The target is a phage regulatory CII family protein from Mailhella.

Target sequence: MKRRTEAMLFHDFSMLVQDVVVSAPCGVQMLARRVGKTYPTLMREVNPYDKGAKLGADTLLNIMLVSRDVRPLEYMAQLMGLRLERMPGKEEGE

Starting nanobody (both chains are numbered sequentially): QVQLVESGGGLVQPGRSLRLSCAASGYDLSDGIVAWYRQAPGKQRELVASIFSSGFTNYADSVKGRFTISRDNGKNTVYLQMNSLKPEDTAVYYCNVPVYDYWGQGTQVTVSS

The predicted pose of the binder on its target:
Amino acid sequence: MKRRTEAMLFHDFSMLVQDVVVSAPCGVQMLARRVGKTYPTLMREVNPYDKGAKLGADTLLNIMLVSRDVRPLEYMAQLMGLRLERMPGKEEGE
Amino acid sequence: QVQLVESGGGLVQPGRSLRLSCAASGYDLSDGIVAWYRQAPGKQRELVASIFSSGFTNYADSVKGRFTISRDNGKNTVYLQMNSLKPEDTAVYYCNVPVYDYWGQGTQVTVSS
């Protein structure tokens, strides 16, 4: 069986980040404002099918901090052969 | 030696359900992400669903609300419950462990009237 390509990984990661954005508890319009983007710009940057827009690492970090959803970080850790653990005294969702 | 074995595929009519299983040996599926991919003839392999060690899940838009991924750690098995099946779901379904790029040989799902 052929190995997974880098293109597949980027597509799958973008799908995951898009889901984080549209599922954000504060709503996608508020999330965009809090990460310093217009709504249309953010939606282009997380669209797995958009060839022209790229999601910056700083925007990705802010998406996770605002949404409190760390699935993108867990995905990256797993691809690097690592697992995440919650630090003592740090409650999930904070 | 790691093996992933998919099962549960078959021929079904539209609107019916199937449950796929991915049983692992030589690797603990609770340690990381497990994913289901599918590939239809002439198309690229696409992600269907994934389940994270944390219990979080992710789904392709085309299957949201119809498919559910789950894990039974006692049986070292990951499931894909596929409800309201459509002809567009016809494909070979593969189990994958992304961290080591392990793949099963696949199970055929055919949805036709």

All structures and binding effects here are computed rather than measured, and may be mistaken.

## Trial 1: Ser54Leu

Ser54, in the binder's CDR2, hydrogen-bonds to the target's Glu74 through both backbone and side chain. Does Ser54Leu strengthen the binder's hold?

No, predicted binding gets far weaker, and no reliable pose emerges. Leucine has no hydroxyl to offer the carboxylate and probably crowds a polar spot.

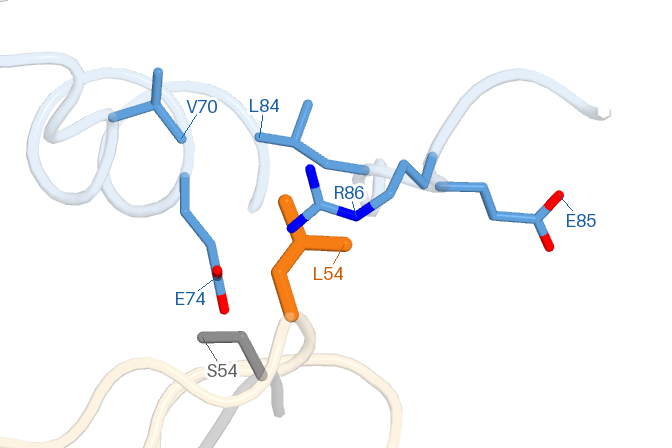
Ser54Leu near target Glu74, Leu84 and Arg86, with the old side chain gray, the new one orange and target residues blue. Only one of the repeated predictions is pictured each time, with dashes for its possible hydrogen bonds; some don't hold up in repeat predictions, and the text doesn't count them.

## Trial 2: Val99Leu

The binder's Val99, in CDR3, rests against target Gln78. How would Val99Leu change engagement?

It weakens predicted engagement and leaves the binding arrangement uncertain. Both residues are hydrophobic, so the likely difficulty is leucine's longer reach in a limited space.

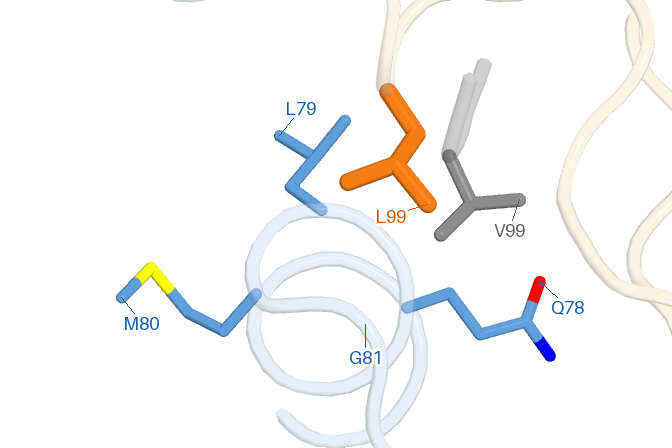
Val99Leu beside target Gln78, Leu79 and Gly81.

## Trial 3: Pro98Arg

The backbone of Pro98, in the binder's CDR3, hydrogen-bonds to target Arg4. Would Pro98Arg tighten or loosen the grip?

It is predicted to loosen it greatly, with no trustworthy placement of the binder. Proline's ring restricts the backbone, and removing it may let the loop slip out of shape.

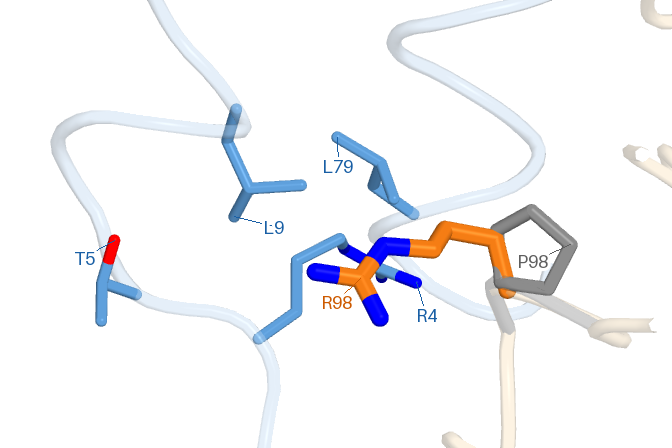
Pro98Arg laid onto the earlier design's pose, near target Arg4, Leu9 and Leu79.

## Trial 4: Asn58Lys

Consider Asn58Lys, at a binder CDR2 position that touches target Leu16. Does it raise, lower or preserve binding?

It lowers predicted binding sharply, and the complex cannot be modelled with confidence. A positive charge probably sits poorly against this hydrophobic patch, especially with target Arg71 nearby.

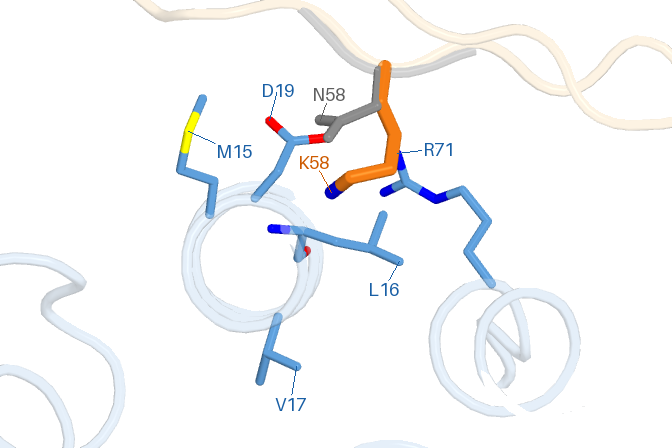
Asn58Lys laid onto the earlier design's pose, among target Met15, Leu16, Asp19 and Arg71.

## Trial 5: Ile33Tyr

The binder's Ile33, in CDR1, lies against target Tyr75 and Gln78, and its backbone hydrogen-bonds to Gln78. What verdict would you give Ile33Tyr?

Strongly unfavorable: predicted binding falls, and no dependable pose remains. The large, rigid ring may not fit where isoleucine nestles against the helix.

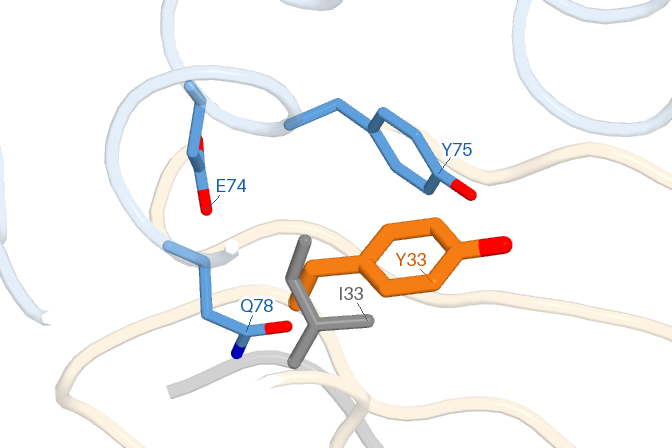
Ile33Tyr facing target Glu74, Tyr75 and Gln78.

## Trial 6: Pro98Asp

Suppose you need a binder at least as good as the running best, still the starting design. Does Pro98Asp, at the CDR3 residue whose backbone bonds to target Arg4, clear that bar?

No, it is predicted to fall far short, without a convincing pose. Aspartate might seem a natural partner for arginine, but both charges fare badly here, suggesting that proline's shape or nonpolar character is what matters.

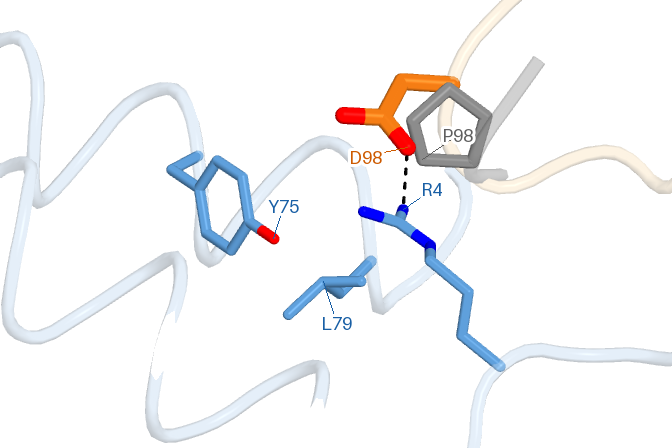
Pro98Asp near target Arg4, Tyr75 and Leu79.

## Trial 7: Ser53Thr

Ser53, in the binder's CDR2, hydrogen-bonds to target Glu74 through backbone and hydroxyl. Does Ser53Thr strengthen the hold?

Yes, it strengthens predicted binding and becomes the running best. Threonine keeps those bonds and also packs against Glu74, so its extra methyl probably adds fit without sacrificing polar chemistry. Elsewhere, binder Arg45 reaches target Lys2 and binder Phe56 reaches target Asp69, while binder Asp101 stops packing against target Arg3.

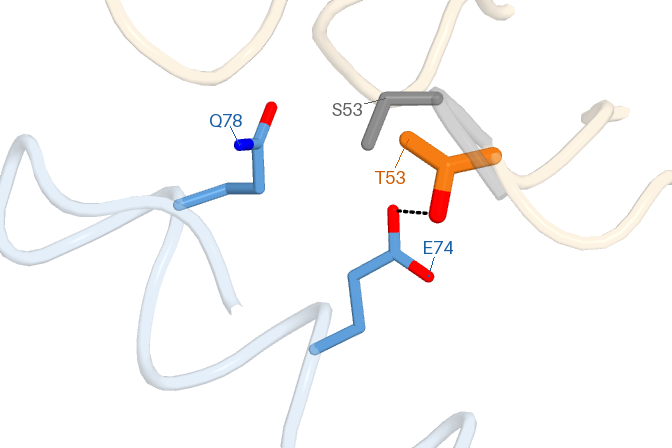
Ser53Thr beside target Glu74 and Gln78.

## Trial 8: Val99Ala

In the running best, the binder's Val99 touches target Gln78 and Gly81. How would Val99Ala change engagement?

It leaves predicted engagement about unchanged, so valine stays. Alanine still meets Gln78 but gives up Gly81. Set beside the leucine result, this suggests that the position tolerates shrinking better than growing.

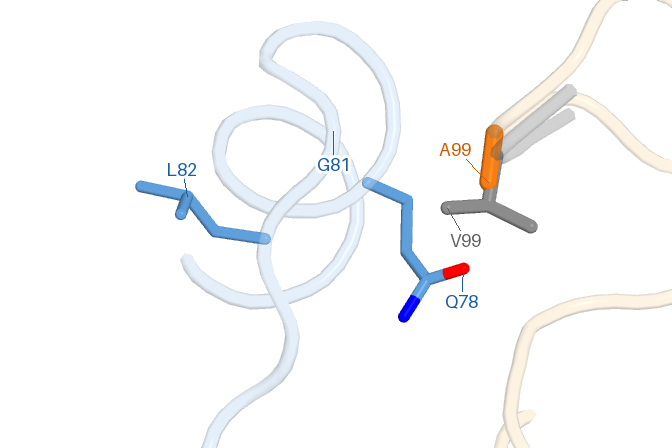
Val99Ala near target Gln78, Gly81 and Leu82.

## Trial 9: Phe52Thr

Phe52, in the binder's CDR2, packs against target Leu16, Arg71 and Glu74. Would Phe52Thr tighten or loosen the grip?

It loosens the modelled grip severely, leaving no reliable pose. The ring bridges helical residues far apart in the target's sequence, and threonine is probably too small to fill that space.

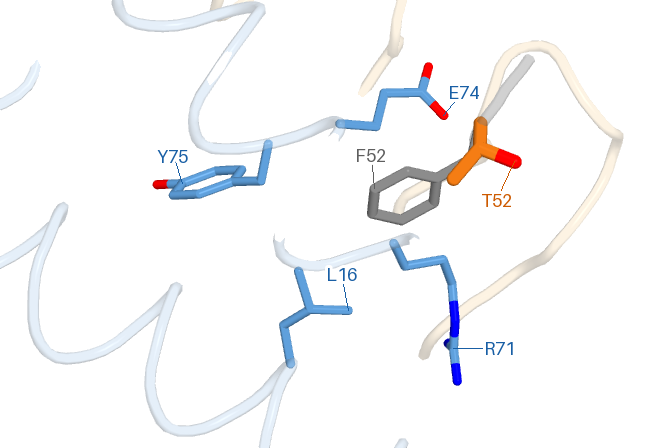
Phe52Thr laid onto the earlier design's pose, among target Leu16, Arg71, Glu74 and Tyr75.

## Trial 10: Asn58Leu

Consider Asn58Leu, at the binder position that touches target Leu16. Does it raise, lower or preserve binding?

It raises predicted binding and joins Ser53Thr in the running best. Leucine keeps the Leu16 contact and extends to target Asp19. A nonpolar side chain plausibly suits this patch better than either an amide or lysine's charge. Contacts with target Arg4 also shift: binder Pro98 and Asp101 gain, while binder Asn96 loses its hydrogen bond.

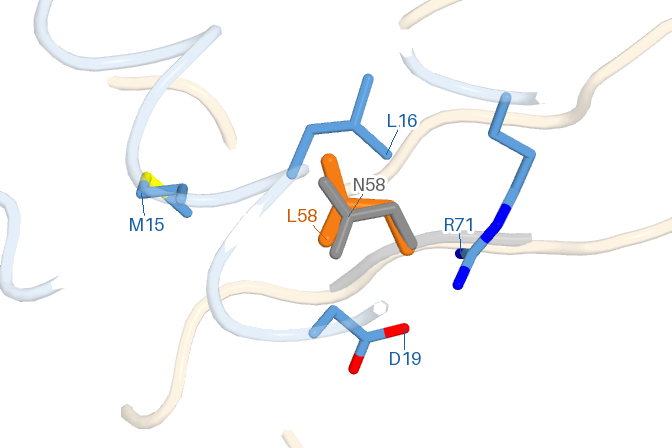
Asn58Leu among target Met15, Leu16, Asp19 and Arg71.

## Trial 11: Val97Arg

The binder's Val97, in CDR3, only grazes target Arg4. What verdict would you give Val97Arg?

Very unfavorable: predicted binding drops, and the pose becomes uncertain. So light a contact does not explain the loss. Valine may support the loop's shape, or the added charge may be unwelcome near the target's basic N-terminus.

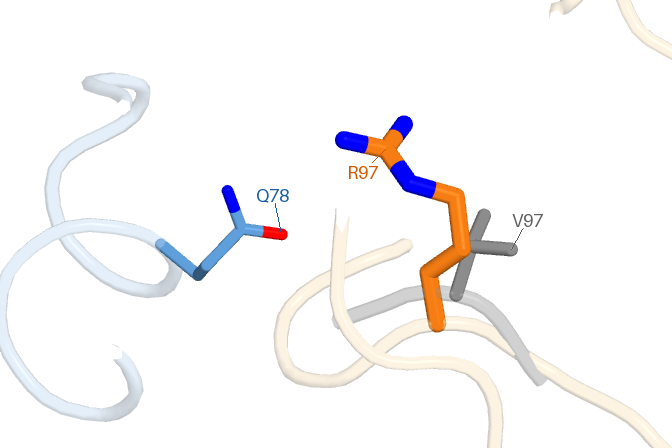
Val97Arg laid onto the earlier design's pose, with target Gln78.

## Trial 12: Tyr102Phe

The binder's Tyr102, in CDR3, has no lasting contact with the target. Is the Tyr102Phe variant at least as good as the running best?

Yes, it roughly matches it in predicted binding, but is not carried forward. Phenylalanine also stays clear of the target, so the hydroxyl appears dispensable, although neighboring binder Trp103 loses its packing against target Lys2.

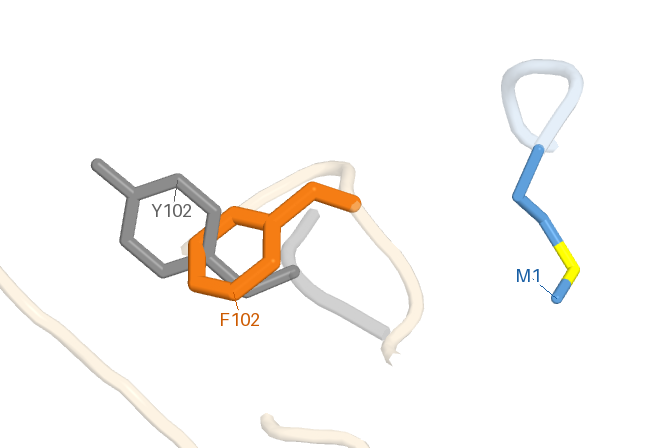
Tyr102Phe shown with target Met1.

## Trial 13: Tyr27Lys

Tyr27, in the binder's CDR1, just brushes target Gln78. Does Tyr27Lys strengthen the hold?

No, predicted binding gets much weaker. Lysine makes no consistent target contact, and packing is lost between binder Arg45 and target Lys2, binder Val99 and target Gly81, and binder Asp101 and target Arg4. These scattered losses suggest that tyrosine helps organize the binder's own loops.

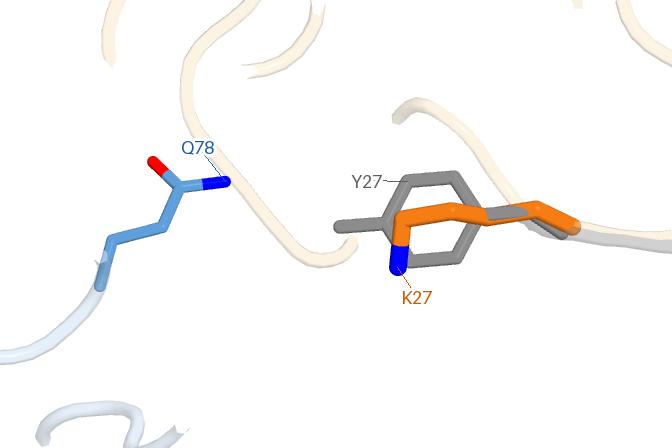
Tyr27Lys shown with target Gln78.

## Trial 14: Phe56Asp

Phe56, in the binder's CDR2, leans on target Arg71. How would Phe56Asp change engagement?

It strengthens predicted engagement and is added to the running best. Aspartate still packs against Arg71, while binder Arg45 picks up target Met8 and binder Val99 picks up target Gln78. Attraction to Arg71 may help, but no salt bridge appears and the new charge lies close to the target's negative Asp69, so the contacts only partly explain the gain.

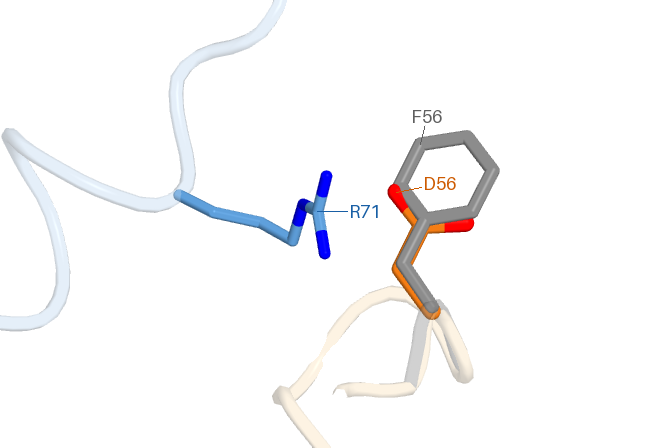
Phe56Asp beside target Arg71.

## Trial 15: Asp101Gln

The binder's Asp101, in CDR3, forms a salt bridge with target Arg4, packs against it and hydrogen-bonds to its backbone. Would Asp101Gln tighten or loosen the grip?

It loosens the predicted grip. Glutamine gives up those interactions and only skims target Leu9, while binder Arg45 and Trp103 stop packing against target Lys2. The carboxylate probably anchors the target's N-terminal loop in a way that a longer, neutral amide cannot.

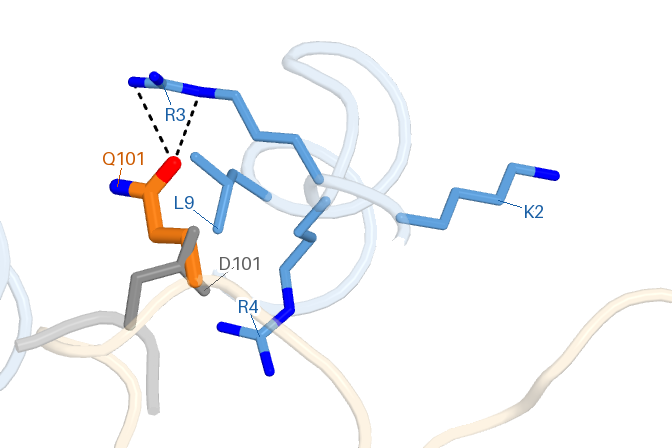
Asp101Gln near target Lys2, Arg3, Arg4 and Leu9.

## Trial 16: Asp101Trp

Consider Asp101Trp, which replaces that same binder partner of target Arg4. Does it raise, lower or preserve binding?

It lowers predicted binding greatly. Tryptophan packs against target Arg3 and Leu9, but the salt bridge is gone, as are binder Pro98's bond to Arg4 and binder Tyr37's packing against target Asp12. Its bulk probably disturbs the neighbors, compounding the loss of charge.

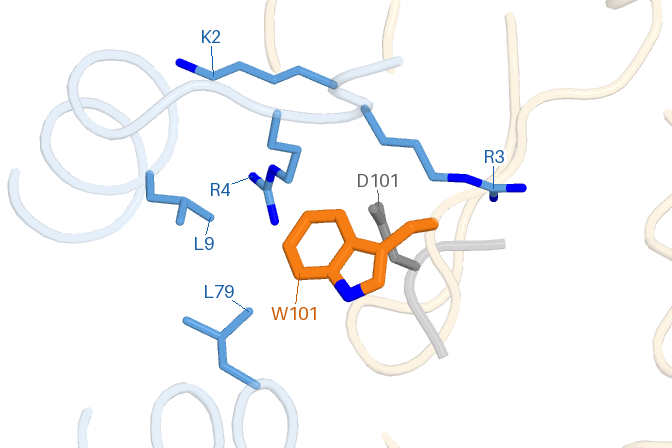
Asp101Trp among target Lys2, Arg3, Arg4, Leu9 and Leu79.

## The resulting design and the target's preferences

The best design overall is Ser53Thr+Phe56Asp+Asn58Leu. It has a confidently modelled interface and is predicted to bind far better than the starting nanobody.

Final sequence: QVQLVESGGGLVQPGRSLRLSCAASGYDLSDGIVAWYRQAPGKQRELVASIFTSGDTLYADSVKGRFTISRDNGKNTVYLQMNSLKPEDTAVYYCNVPVYDYWGQGTQVTVSS

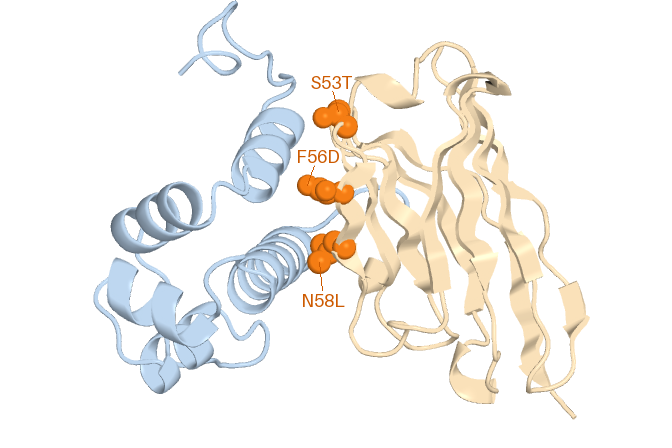
The whole final complex, with the target pale blue, the binder pale orange and the side chains that differ from the start as orange spheres.

Against the target's helices, the predictions favor well-fitted nonpolar side chains on the binder: Phe52 across target Leu16, Arg71 and Glu74; Leu58 on target Met15, Leu16 and Asp19; and Ile33 on target Glu74, Tyr75 and Gln78. Binder position 99 does best with something small, valine or alanine, beside target Gln78.

At the target's charged residues, they favor polar partners. Target Glu74 suits small hydroxyl-bearing residues, threonine at binder position 53 and serine at 54. Target Arg71 prefers aspartate to phenylalanine at binder position 56, and target Arg4 wants binder Asp101, with Pro98 supplying a backbone hydrogen bond.

The model also has binder Asp31 and Lys64 forming salt bridges with target Arg83 and Asp19, respectively, and binder Tyr37, Arg45, Leu47 and Trp103 covering the target's N-terminal region, though no trial tests them.

The predictions argue against extra bulk at binder positions 33, 54 and 99, a small residue at 52, a positive charge at 58, either charge at 98, and removing the acid at 101. They also caution against treating light contact as freedom to substitute: binder Tyr27 and Val97 hardly meet the target, yet giving either a basic side chain is very costly.